# Designing a minibinder against HndB

The target is the bacterial NADP-reducing hydrogenase subunit HndB, possibly a single domain of it.

Target sequence: MAKLTREDLAKIKQDAVEAEKNWIKVGYSSCGIAAGAQEIFNVLREEARKHNADIEIKKCGCVGMCSAEPIVEVCVKGLPRVHYGKVDRETAVKIIEDHVCGKLLVNDHVMGIQG

Starting binder, 66 residues: PSEEEKRELITYELREMYREGFFAEMIRLRKKGEIKEINMEETVKRADADFERHIEEFIEKYGVED

The two are predicted to dock like this:
Amino acid sequence: MAKLTREDLAKIKQDAVEAEKNWIKVGYSSCGIAAGAQEIFNVLREEARKHNADIEIKKCGCVGMCSAEPIVEVCVKGLPRVHYGKVDRETAVKIIEDHVCGKLLVNDHVMGIQG
Amino acid sequence: PSEEEKRELITYELREMYREGFFAEMIRLRKKGEIKEINMEETVKRADADFERHIEEFIEKYGVED
């Protein structure tokens, strides 16, 4: 049962490198923009500034489930990466206050966790 | 990649898989109303501690041999 391929190892290495940084990615596909991703991006930036959170907030075009948009992926060093879906203003505030600052998983919007 | 690097990457991935299992259980408990909050740092600490107790077993089962 030797299960890991060379491709698997390369992916693991890339994931490990990204996990050493604090960042949030907001999905900016055309469906995500139509669902309000611009507003969510602005809320996340303002809340991060208000709390002096050391976290980079970026736009990403590579997430494409329109029914779950806006989608926000959160990576805090030492914690699993979390995809939140259908993110509204209240959820975006909780992402900064609870997840980033408080290390508490935000309820009811989790789409997935990657370790 | 060197054998040492391979072992490090495999250990990293197995640790991530172990953490994901703990979080899945915590999310299940929250949905049932048995807990109200999931402290991510405490959950990671518990998962890592349990993983460390079984690290050799996990690496042998899923990893590449030296």
């Amino acid at each position: 049962m030797a299960k890991l391929t060379r491709e698997d190892l390369a992916k693991i290495k890339q994931d490990a490198v990204e996990a050493e940084k604090n960042w949030i990615k907001v999905g900016y596909s055309s469906c995500g923009i139509a669902a309000g991703a611009q507003e969510i991006f602005n809320v996340l930036r303002e809340e991060a500034r208000k709390h002096n959170a050391d976290i980079e907030i970026k736009k990403c075009g590579c997430v494409g489930m329109c029914s779950a948009e806006p989608i926000v992926e959160v990576c805090v060093k030492g914690l699993p990466r979390v995809h939140y879906g259908k993110v509204d203003r209240e959820t975006a505030v909780k992402i900064i206050e609870d997840h980033v600052c408080g290390k508490l998983l935000v309820n009811d919007h989790v789409m997935g966790i990657q370790g | 990649p060197s054998e040492e690097e391979k072992r490090e990457l495999i250990t990293y991935e197995l640790r991530e898989m172990y953490r994901e299992g703990f979080f899945a259980e915590m999310i299940r408990l929250r949905k049932k109303g048995e807990i109200k909050e999931i402290n991510m740092e405490e959950t990671v600490k518990r998962a890592d501690a349990d993983f460390e107790r079984h690290i050799e077993e996990f690496i042998e089962k899923y990893g590449v041999e030296d």

Nothing here is measured in the laboratory: all structures and effects on binding are computed predictions.

## Round 1

The binder's first residue makes no lasting contact with the target, so what does Pro1→Ser do?

The design ranks better and becomes the template, the sequence that later mutations build on. Ser1 makes no lasting contact either. Binder Arg19 now rests against target Gly115, but the contacts offer no clear explanation for the gain.

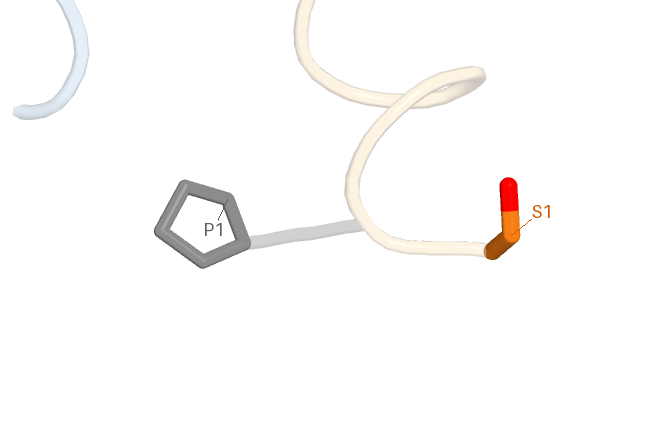
Pro1→Ser, with the old binder overlaid on the new pose and no target residue near enough to draw; close-ups show old side chains in gray, new ones in orange and target residues in blue. Dashes in these pictures mark polar contacts in a single prediction; the text follows the consensus of the predictions, so the two can differ.

## Round 2

Phe23, in the binder's first helix, lies against target Pro80 and Ile113. How does Phe23→Tyr fare?

Predicted binding is weaker, and the template stays. Tyrosine touches the same residues, so the cost may come from placing a hydroxyl beside a nonpolar patch.

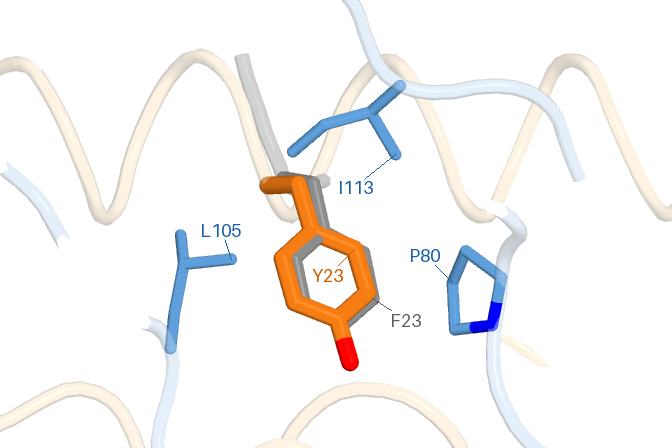
Phe23→Tyr beside target Pro80, Leu105 and Ile113.

## Round 3

What about Glu60→Tyr, at a second-helix position with no steady hold on the target?

The ranking is essentially unchanged, and the mutation is dropped. Tyrosine finds no partner on the target either.

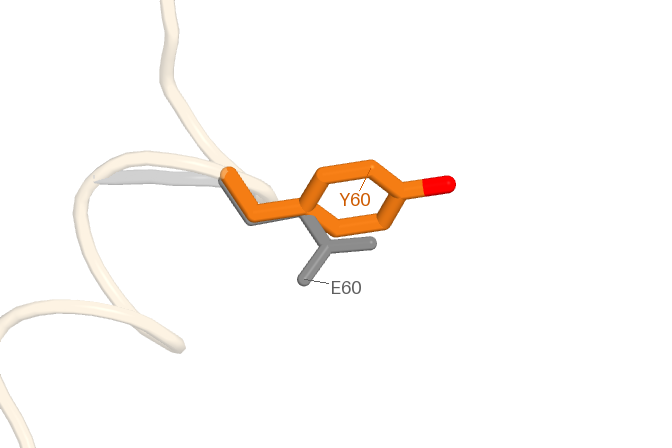
Glu60→Tyr, with no target residue close enough to draw.

## Round 4

Val64, in the binder's tail, only grazes target Leu4. Does Val64→Ala matter?

It ranks about the same and is not kept. Alanine loses that faint contact, which apparently contributes little.

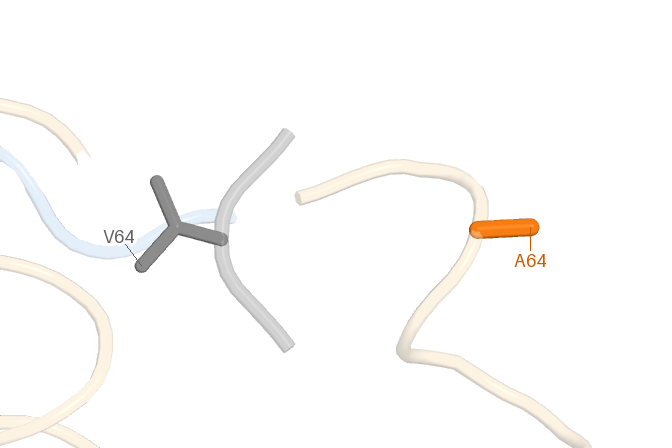
Val64→Ala, with the old binder overlaid on the new pose and no target residue within drawing range.

## Round 5

Glu41, in the second helix, leans on target Lys103. What follows from Glu41→Leu?

Predicted binding hardly moves, so Glu41 remains. Leucine touches Lys103 and also target Leu79; perhaps the added nonpolar contact merely offsets the lost charge attraction.

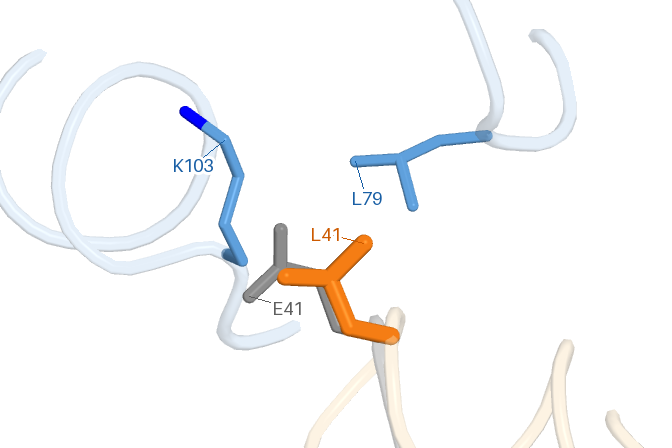
Glu41→Leu near target Leu79 and Lys103.

## Round 6

In the first helix, Glu13 touches target Ile12, while Phe23 meets target Pro80 and Ile113. What does Glu13→Arg + Phe23→Tyr bring?

The pair is a better predicted binder, and both mutations enter the template. Each new residue keeps its predecessor's contacts. Since Tyr23 alone ranked worse, the comparison points to Arg13, at least alongside tyrosine. Its long side chain or its effect on the binder's charge might help, but no new contact shows how.

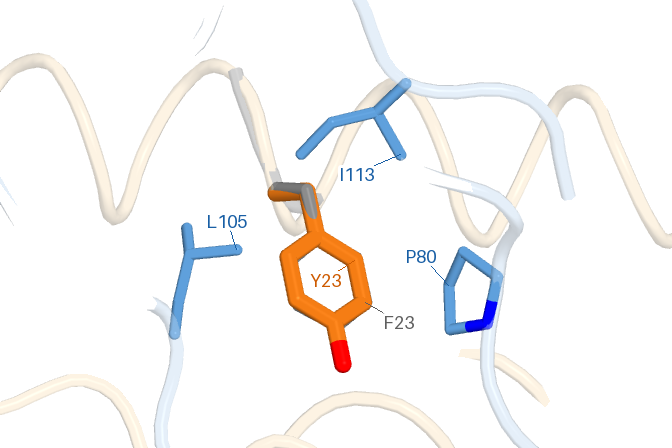
Phe23→Tyr in the double mutant, with target Pro80, Leu105 and Ile113.

## Round 7

First-helix Glu20 touches target Gln114 and Gly115 and hydrogen-bonds to the latter's backbone; Glu37, in the loop between the helices, brushes target Leu104. How does Glu20→Asp + Glu37→Asp compare?

It ranks worse and is set aside. Asp20 keeps the hydrogen bond but no longer nestles against Gly115, and Asp37 still only skims Leu104. Binder Val44 loses target Leu79 and Pro80, though binder Glu65 gains a salt bridge to target Lys3. Shorter reach may be the trouble, but neither mutation can be singled out.

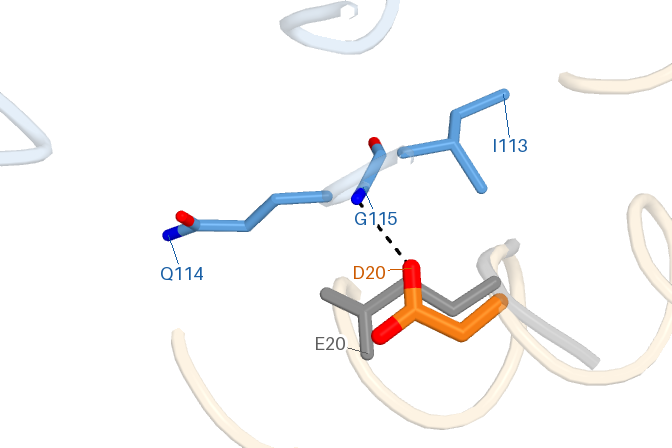
Glu20→Asp beside target Ile113, Gln114 and Gly115.

## Round 8

The binder's Leu9, in the first helix, sits against the target's helical Leu9, Ile12 and Lys13. What happens with Leu9→Phe?

Predicted binding is far weaker, so leucine stays. The ring reaches the same residues, and the contacts alone do not explain the drop. A broad, rigid side chain probably fits less well between the two helices.

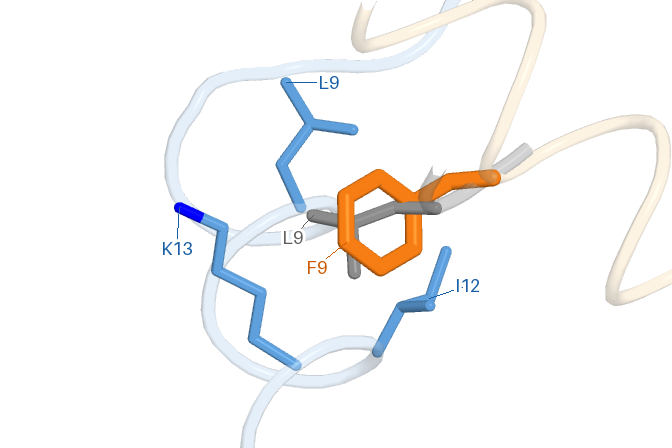
Binder Leu9→Phe against target Leu9, Ile12 and Lys13.

## Round 9

And Leu9→Phe + Glu16→Ser, which changes that same leucine along with a first-helix glutamate resting on target Gly115?

This too ranks far worse and is discarded. Phe9 retains only target Ile12, while Ser16 hydrogen-bonds to the Gly115 backbone. Phenylalanine was very costly alone, so serine's own effect remains unclear.

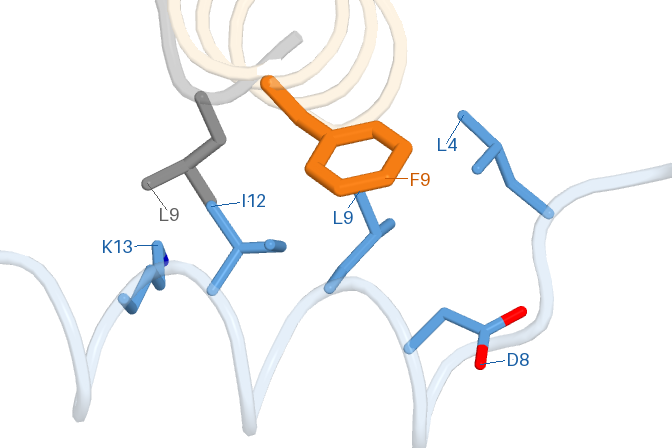
Binder Leu9→Phe in the double mutant, with target Leu4, Asp8, Leu9, Ile12 and Lys13.

## Round 10

What does reversing the charge beside target Gly115, with Glu16→Lys, do?

The mutation is predicted to weaken binding and is not adopted. Yet Lys16 keeps Gly115 and forms a salt bridge with target Asp15, while binder Tyr12 gains contacts with target Ile12 and Asp15. These additions do not explain the loss; exposed salt bridges often yield little because they compete with water.

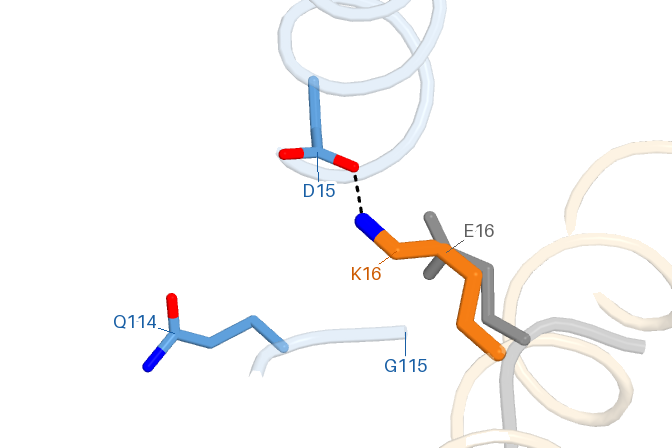
Glu16→Lys with target Asp15, Gln114 and Gly115.

## Round 11

Met40, early in the second helix, nestles among target Leu79, His99, Lys103, Leu104 and Leu105, and forms a backbone hydrogen bond with Lys103. How does Met40→Arg do?

It is a far poorer predicted binder, leaving the template unchanged. The complex cannot be modelled reliably, so its contacts are unknown. Burying a charge in this largely nonpolar pocket is the likely problem.

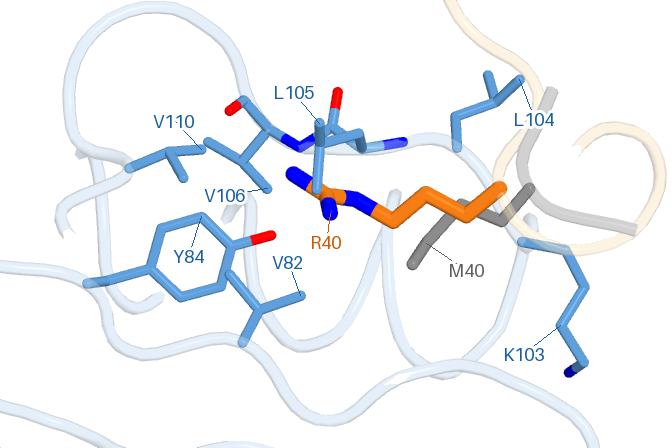
Met40→Arg overlaid on the earlier design's pose, near target Val82, Tyr84, Lys103, Leu104 and Leu105.

## Round 12

How does Met40→Ile fare in that same pocket?

It ranks worse, though less severely than arginine, and methionine stays. Isoleucine preserves the pocket contacts and backbone bond, but neighbours shift: target Leu79 trades binder Val44 for Glu41. The pocket seems to prefer a flexible, unbranched nonpolar chain.

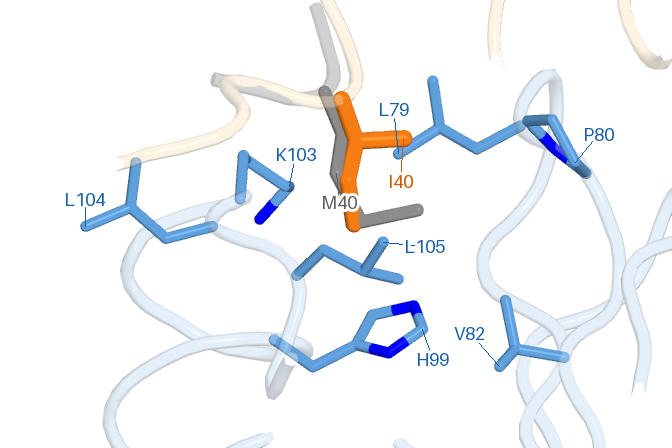
Met40→Ile among target Leu79, His99, Lys103, Leu104 and Leu105.

## Round 13

Arg30, late in the first helix, lies against target Asn107 and hydrogen-bonds to it. What comes of Arg30→Ser?

There is no appreciable change in rank, and Arg30 is retained. Serine still hydrogen-bonds to Asn107, suggesting that arginine's extra bulk adds little.

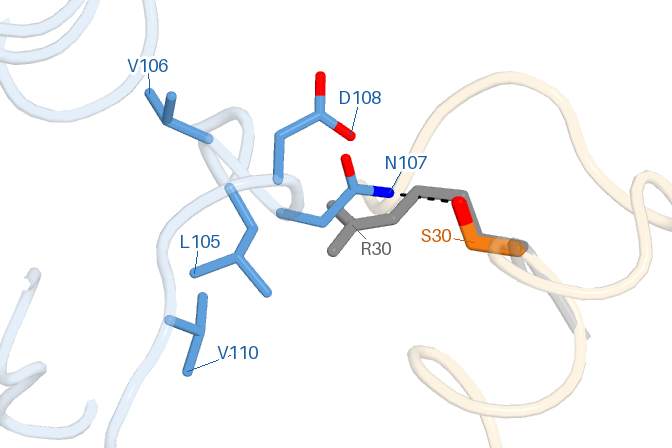
Arg30→Ser near target Val106, Asn107 and Asp108.

## Round 14

Lys6, early in the first helix, touches target Leu9. What is the effect of Lys6→Ile?

Predicted binding stays level, and so the template stands. Isoleucine makes the same contact, which lysine's hydrocarbon stem presumably serves equally well.

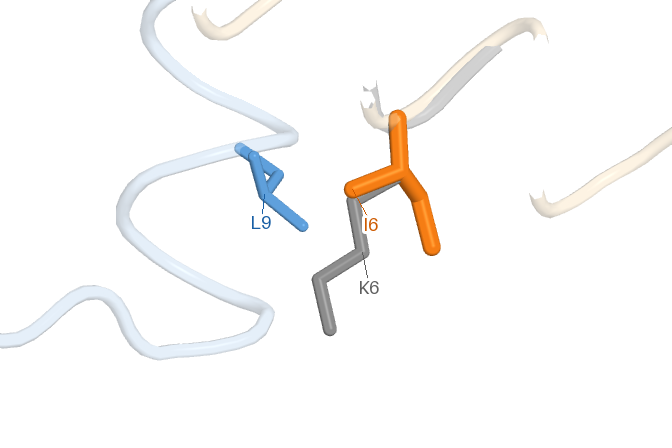
Lys6→Ile next to target Leu9.

## Round 15

Loop residue Ile38 lies against target Leu105 and hydrogen-bonds with it backbone to backbone; second-helix Val44 touches target Leu79 and Pro80. What about Ile38→Leu + Val44→Leu?

The pair ranks far worse and is dropped. No trustworthy arrangement of the complex emerges. Both residues remain nonpolar, so shape is the likely issue, although either mutation or both could be responsible.

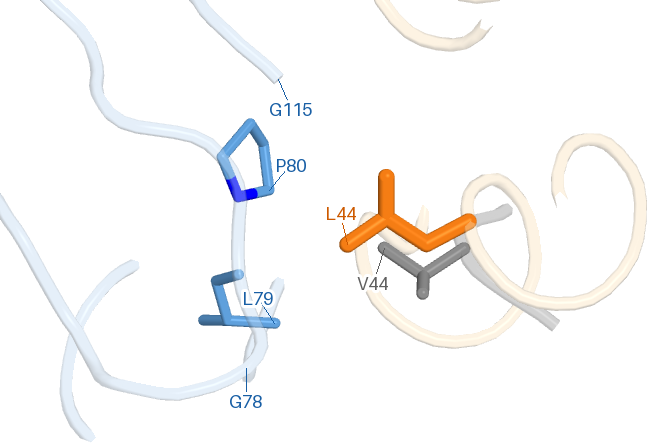
Val44→Leu with target Gly78, Leu79, Pro80 and Gly115.

## Round 16

Glu20 touches target Gln114 and Gly115 and bonds to the Gly115 backbone. What does Glu20→Asn do?

Predicted binding weakens, so glutamate remains. Asparagine keeps the hydrogen bond but loses the close fit against both residues. Binder Val44 also leaves target Leu79, and binder Glu16 approaches the like-charged target Asp15. As with aspartate, the shorter chain may force the interface to adjust.

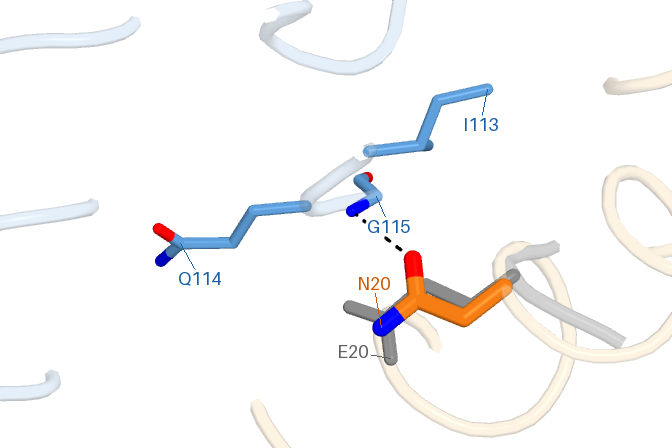
Glu20→Asn beside target Ile113, Gln114 and Gly115.

## Round 17

Loop residue Glu37 makes only glancing contact with target Leu104. How does Glu37→Arg compare?

It is predicted to strengthen binding and joins the template. Arginine forms a salt bridge with target Asp98, lies along Leu104 and hydrogen-bonds to the Leu105 backbone. Its length and positive tip probably let it combine interactions that glutamate cannot.

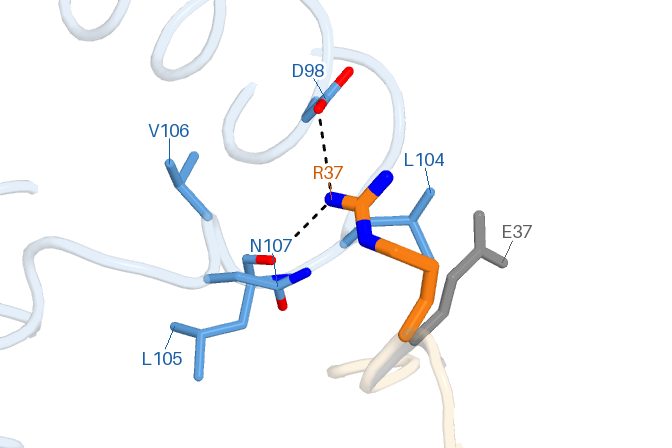
Glu37→Arg with target Asp98, Leu104 and Leu105.

## Round 18

Glu20 now engages target Gln114 and the Gly115 backbone, and Arg37 engages target Asp98, Leu104 and Leu105. What results from Glu20→Tyr + Arg37→Asn?

Predicted binding is much weaker, and neither is kept. Tyr20 touches target Ile113 in place of glutamate's partners, Asn37 merely brushes Leu104, and binder Val44 loses target Leu79. Losing polar anchors at both sites plausibly explains the drop, but their shares cannot be separated.

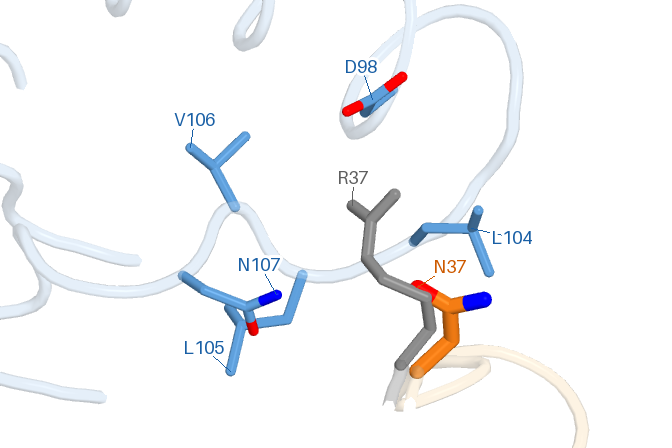
Arg37→Asn near target Asp98, Leu104 and Leu105.

## What HndB wants from a binder

The best design, from round 17, carries Pro1→Ser + Glu13→Arg + Phe23→Tyr + Glu37→Arg. It ranks far better than the start, and its interface is predicted with confidence.

Final binder: SSEEEKRELITYRLREMYREGFYAEMIRLRKKGEIKRINMEETVKRADADFERHIEEFIEKYGVED

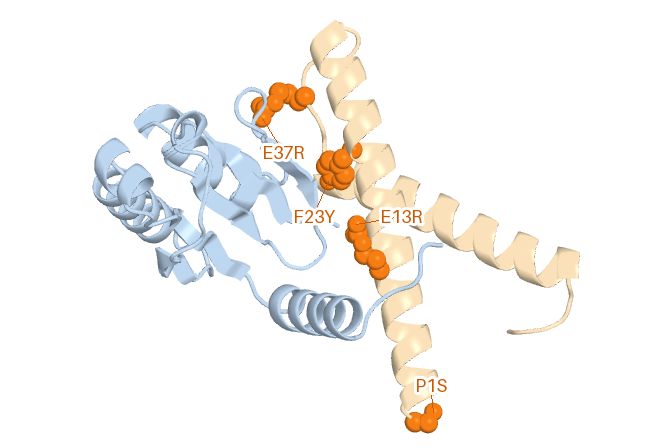
The final complex, with the target pale blue, the binder pale orange and side chains that differ from the start as orange spheres.

The predictions favor well-fitted nonpolar side chains: leucine at binder position 9 against the target's helix, and flexible methionine at 40 among target Leu79, His99 and Lys103 to Leu105. Binder Ile38 and Val44 appear worth preserving, though they are tested only together. An aromatic ring at 23 covers target Pro80 and Ile113, with no evidence that tyrosine itself is an improvement.

Among polar binder residues, they favor glutamate at 20 to reach target Gln114 and Gly115, and arginine at 37 to engage target Asp98, Leu104 and Leu105. Arg13 and Ser1 are favored for less obvious reasons. Binder positions 6, 30, 41, 60 and 64 tolerate the substitutions tried.

The predictions argue against a bulky ring at binder position 9, lysine at 16, a shorter side chain at 20, and either positive charge or isoleucine's branching at 40.